# Tuning a minibinder against an acyl carrier protein

The target was an acyl carrier protein from Actinomycetes.

Target sequence: MAENMSKDEIIRTVTELVAAEFGRPAEELTPDTDLSSVEGADSVKVLRSVARIERTFDIELEDDQVFGFKTINHVADAVAALIAERS

Starting binder: SLEKYLRLRRKLRNTLEMLKIIADAVPMPRVKEILSRVYDELLSMFDAGRGLREIAEVFLREYKRYEEEFKRDPLFDLIERARRRFERIAREA

All structures and outcomes here were computed, and none was measured in an experiment.

## Round 1: K11N+L78W

Status of K11N+L78W: predicted affinity fell far below that of the starting design, which remained the template. In that design, K11 on helix 1 formed a salt bridge with target E62, and L78 on helix 4 rested against target L47 and R48. The variant could not be placed reliably on the target. Losing the charge or forcing in a bulky indole ring could each have been responsible.

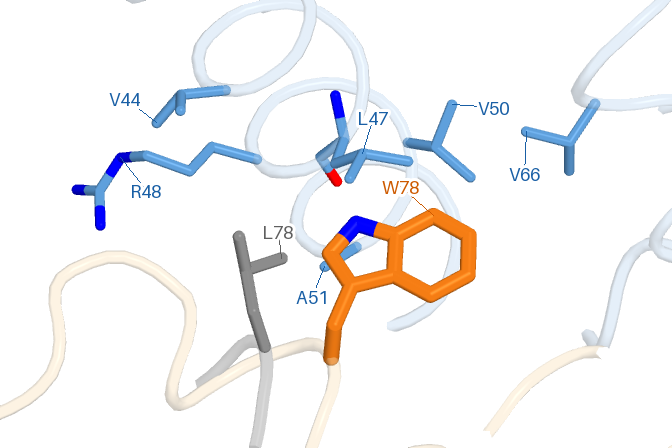
L78W near target V44, L47, R48, V50, A51 and V66, with the old side chain gray, the new one orange and target residues blue. The close-ups each come from a single predicted structure, whose polar contacts are dashed; the discussion ignores those that don't recur across predictions.

## Round 2: N14A

Introducing N14A increased the binder's predicted affinity. On helix 1, N14 had hydrogen-bonded to target D64 and touched F67. Alanine gave up that bond but sat against target D63, D64 and F67, while binder T15 and M18 gained contacts with D63. A small methyl group probably let the helix settle closer, outweighing the loss of binder R85's salt bridge to D63. N14A entered the template.

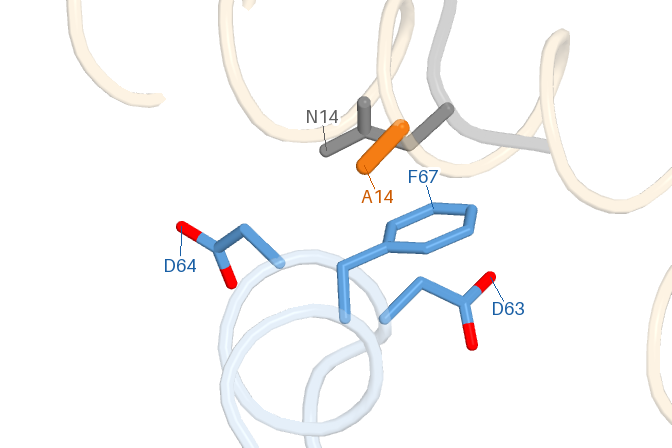
N14A beside target D63, D64 and F67.

## Round 3: M18L+R81I

With M18L+R81I, the binder was predicted to bind less tightly, and the template stayed. Leucine kept methionine's contacts with target L47 and F67 but not those with D63 and V66. On helix 4, R81 had formed salt bridges with target E54 and D63 and a hydrogen bond to the L61 backbone, whereas isoleucine touched only A51. Losing that polar network was a plausible cause, though neither change was tested alone.

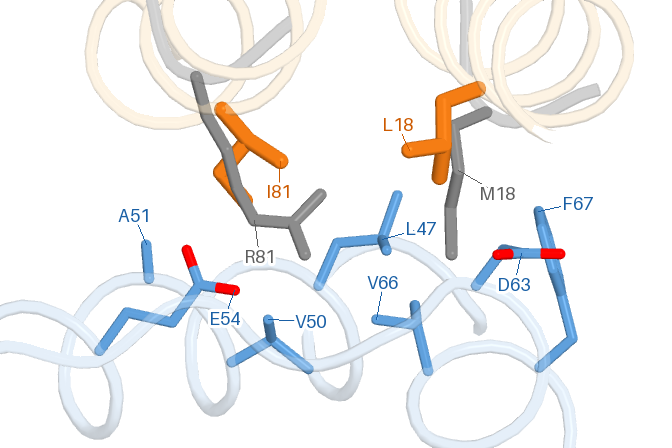
M18L and R81I among target L47, A51, E54, D63, V66 and F67.

## Round 4: L78P

Status of L78P: computed affinity dropped steeply versus the template, and the change was discarded. Leucine had lain against target L47 and R48, but the proline variant gave no trustworthy binding geometry. Proline lacks the backbone NH needed for helical hydrogen bonding, so it may have distorted helix 4.

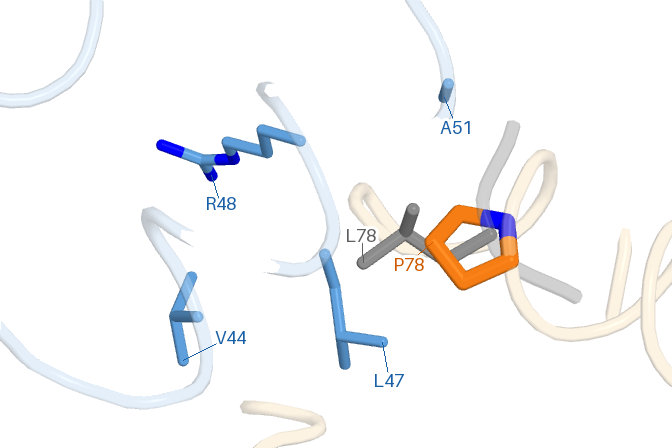
L78P near target V44, L47, R48 and A51.

## Round 5: M18S

Introducing M18S raised predicted affinity. Methionine had stretched from helix 1 across target L47, D63, V66 and F67, and serine traded that packing for a hydrogen bond to D63. A small hydroxyl group apparently suited the neighboring carboxylate better than a long nonpolar chain did. Binder R10 and I21 also gained contacts, although T15 lost its bond to target D63 and binder D77 its bridge to target R48. M18S was carried forward.

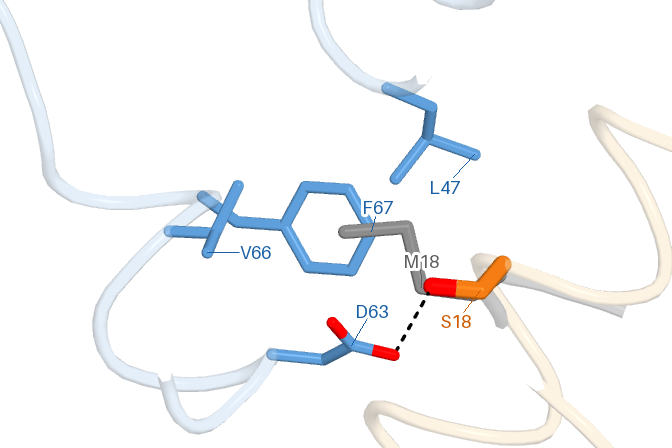
M18S facing target L47, D63, V66 and F67.

## Round 6: L78V

With L78V, the modelled binder held on about as tightly as the template, which kept leucine. Valine still met target L47 and R48, suggesting that a shorter hydrophobic side chain was enough. Next door, binder D77 switched its salt bridge from target R55 to R48.

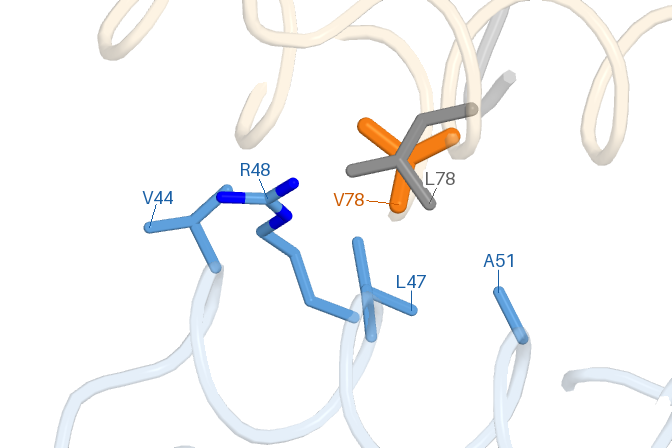
L78V beside target V44, L47, R48 and A51.

## Round 7: R85G

Status of R85G: predicted affinity was roughly retained, and the template did not change. On helix 4, R85 had paired with target E54 and hydrogen-bonded to the L61 backbone, while glycine made no lasting contact. Binder R81 picked up a bond to that same backbone, which may have offset the loss.

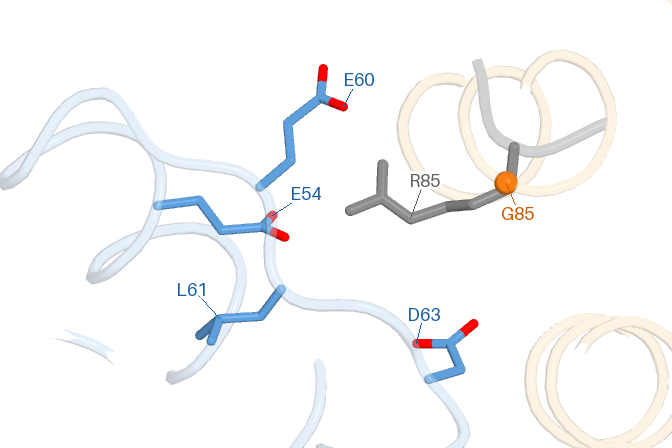
R85G near target E54, E60, L61 and D63.

## Round 8: A14H

Introducing A14H decreased predicted affinity, so alanine stayed. Histidine touched the same target residues, D63, D64 and F67, but binder R10 no longer leaned on D64. Since alanine outperformed both asparagine and histidine, this spot seemed to favor a small side chain.

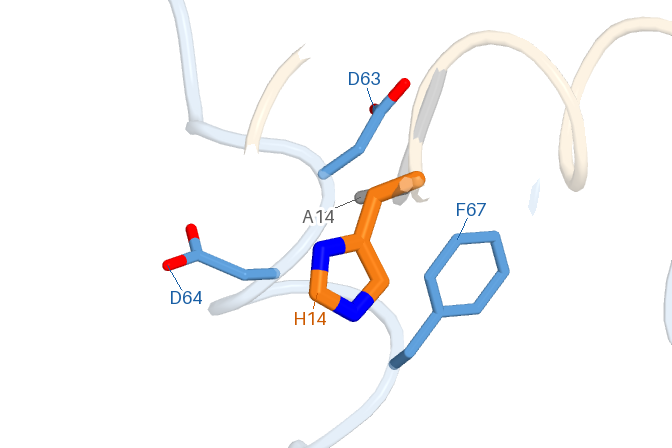
A14H against target D63, D64 and F67.

## Round 9: K71R

With K71R, the binder was expected to bind about as tightly as before, and the change was not kept. This helix 3 position made no steady contact with the target as either lysine or arginine, which probably explained why the charge-preserving swap mattered little.

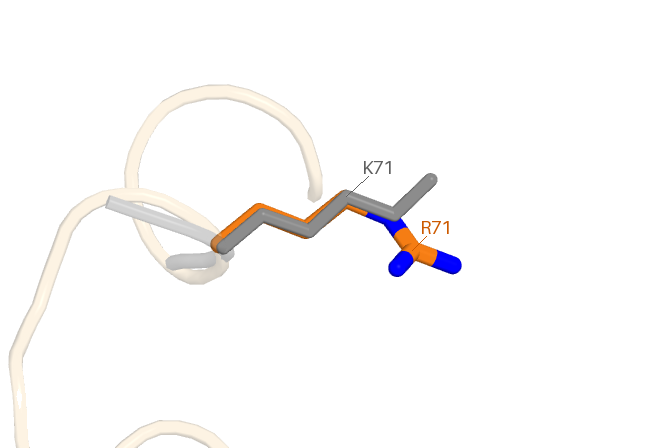
K71R, with no target residue close enough to be drawn.

## Round 10: L75N

Status of L75N: computed affinity stayed about level with the template. This loop leucine had rested on target R48, and asparagine hydrogen-bonded to it instead. Arginine offers both a nonpolar stalk and a polar tip, so one kind of contact plausibly substituted for the other. L75 remained.

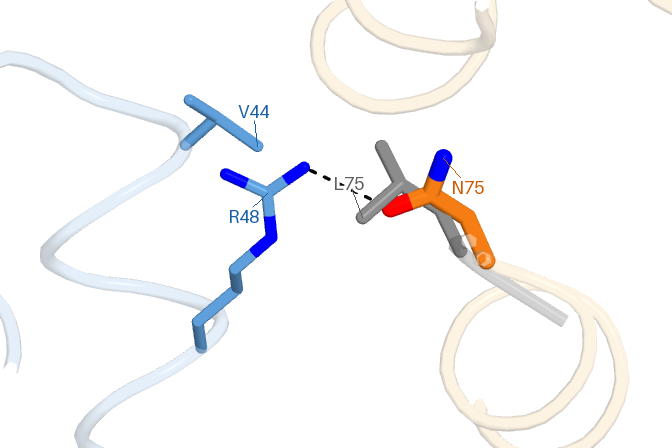
L75N next to target V44 and R48.

## Round 11: R85K

Introducing R85K left predicted affinity essentially unchanged, and it was not adopted. Lysine preserved the hydrogen bond to the target L61 backbone but lost the salt bridge to E54. Together with the glycine result, this suggested that the bridge from position 85 was dispensable.

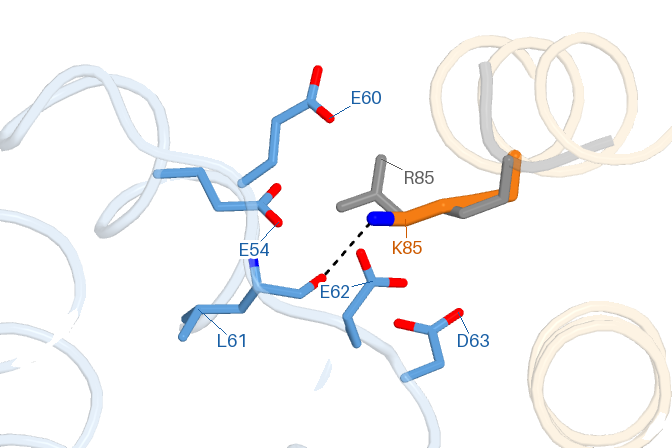
R85K near target E54, E60, L61, E62 and D63.

## Round 12: L78V+R85G

With L78V+R85G, the binder was predicted to bind more tightly, although each change alone had been neutral. Valine maintained the contacts with target L47 and R48, and glycine gave up arginine's links to E54 and L61. On helix 1, binder S18 and I22 now both touched target L47, and the I22 contact had appeared with neither single change. Trimming both helix 4 side chains may have let the binder seat more snugly. Both joined the template.

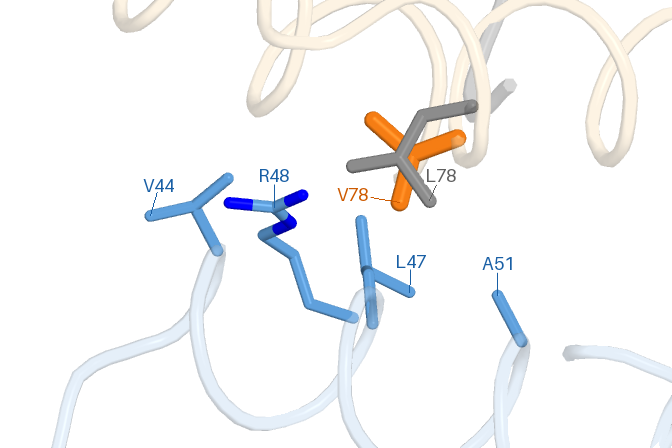
L78V, one change of the pair, with target V44, L47, R48 and A51.

## Round 13: D77A+R81S

Status of D77A+R81S: predicted affinity diminished greatly, and the template stood. Binder D77 had formed a salt bridge with target R48, whereas alanine merely grazed A51. Binder R81 had lain along target V50, A51 and E54, paired with E54 and D63, and bonded to the L61 backbone. Serine managed only a hydrogen bond to E54. Removing these charge pairs probably drove the decline, but the share of each change was unresolved.

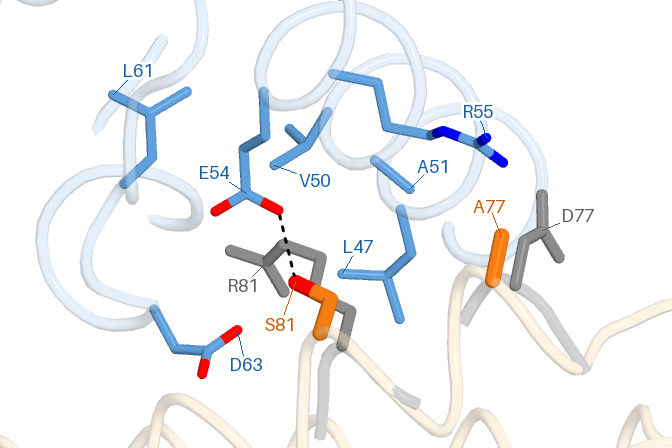
D77A and R81S near target V50, A51, E54, R55, L61 and D63.

## Round 14: E17R

Introducing E17R made little difference to predicted affinity, so E17 stayed. Both side chains reached from helix 1 to target F67. The tolerance of a charge reversal suggested that contact with the ring relied on the aliphatic stretch the two residues share.

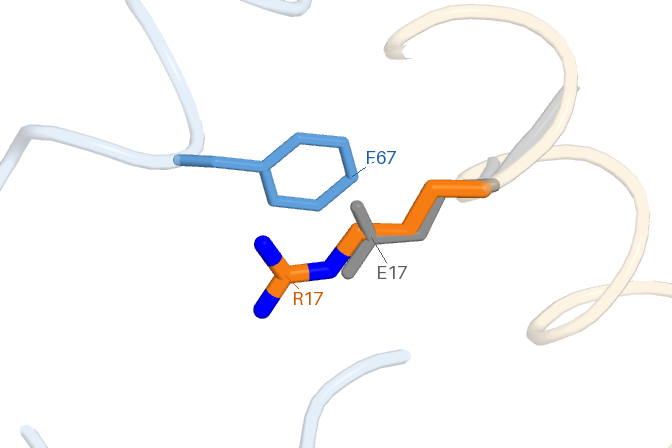
E17R alongside target F67.

## Round 15: D77F+R81M

With D77F+R81M, the binder was predicted to bind far less tightly, and neither change was kept. No dependable complex emerged, so the new contacts were unknown. Neither hydrophobic residue could have reproduced the salt bridges to target R48, E54 and D63, a likely problem on such a charged surface.

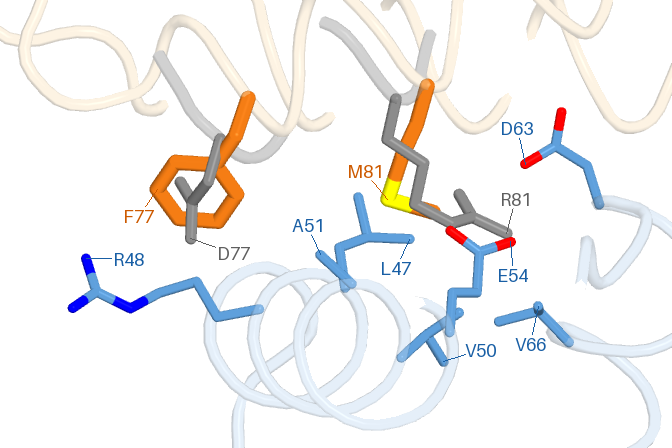
D77F and R81M near target L47, R48, V50, A51, E54 and D63.

## Round 16: S18E+R84N

Status of S18E+R84N: modelled affinity fell sharply, and the template was retained. Glutamate touched target L47 and F67, but it put a negative charge beside D63, where serine had made a hydrogen bond. On helix 4, R84N removed a salt bridge to target E54 and offered no stable contact in return. Repulsion and lost attraction could both have contributed.

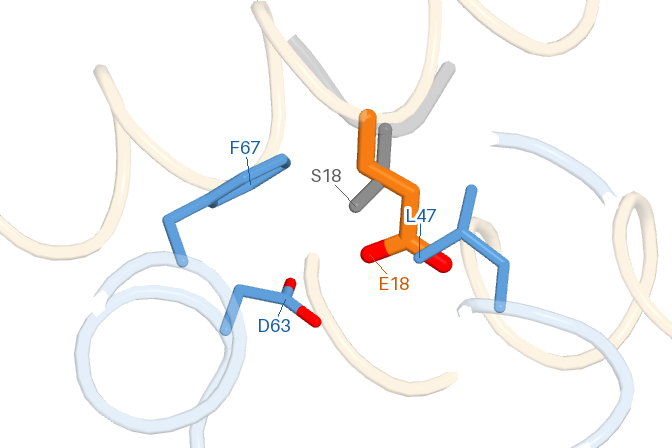
S18E beside target L47, D63 and F67.

## The best design and what the target wanted

The best design came from round 12. It carried N14A+M18S+L78V+R85G and was predicted to bind far better than the start, with a confidently modelled interface.

Final binder: SLEKYLRLRRKLRATLESLKIIADAVPMPRVKEILSRVYDELLSMFDAGRGLREIAEVFLREYKRYEEEFKRDPLFDVIERARRGFERIAREA

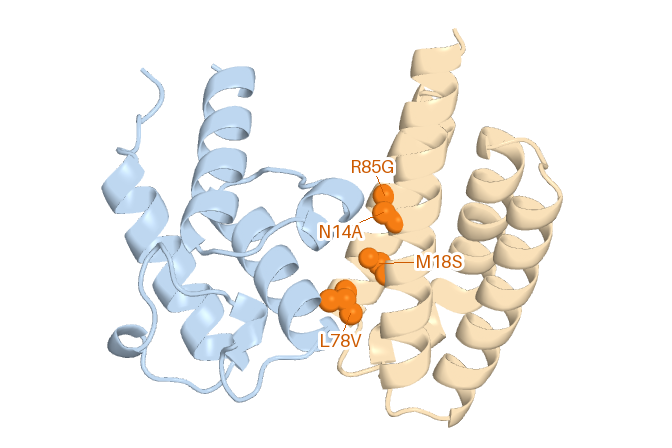
The final complex, with the target pale blue, the binder pale orange and side chains that differ from the start as orange spheres.

On binder helix 1, the predictions favored small residues facing target D63 and D64: alanine at 14 and a hydrogen-bonding serine at 18. Further along, the binder's nonpolar I21, I22 and A25 covered the patch around target V44 and L47, though they were never varied.

On helix 4, they favored an aliphatic residue at 78, with valine doing best when paired with glycine at 85. They also favored keeping complementary charges: binder D77 against target R48, binder R81 against target E54 and D63, and binder R84 against target E54. Every variant lacking R81 fared worse, but the evidence for all three charges came from paired changes. Positions 17, 71, 75 and 85 tolerated the substitutions tried.

The predictions argued against proline at 78 and larger residues at 14. Less directly, they also disfavored tryptophan at 78, loss of the lysine at 11, and an acidic residue at 18 next to target D63.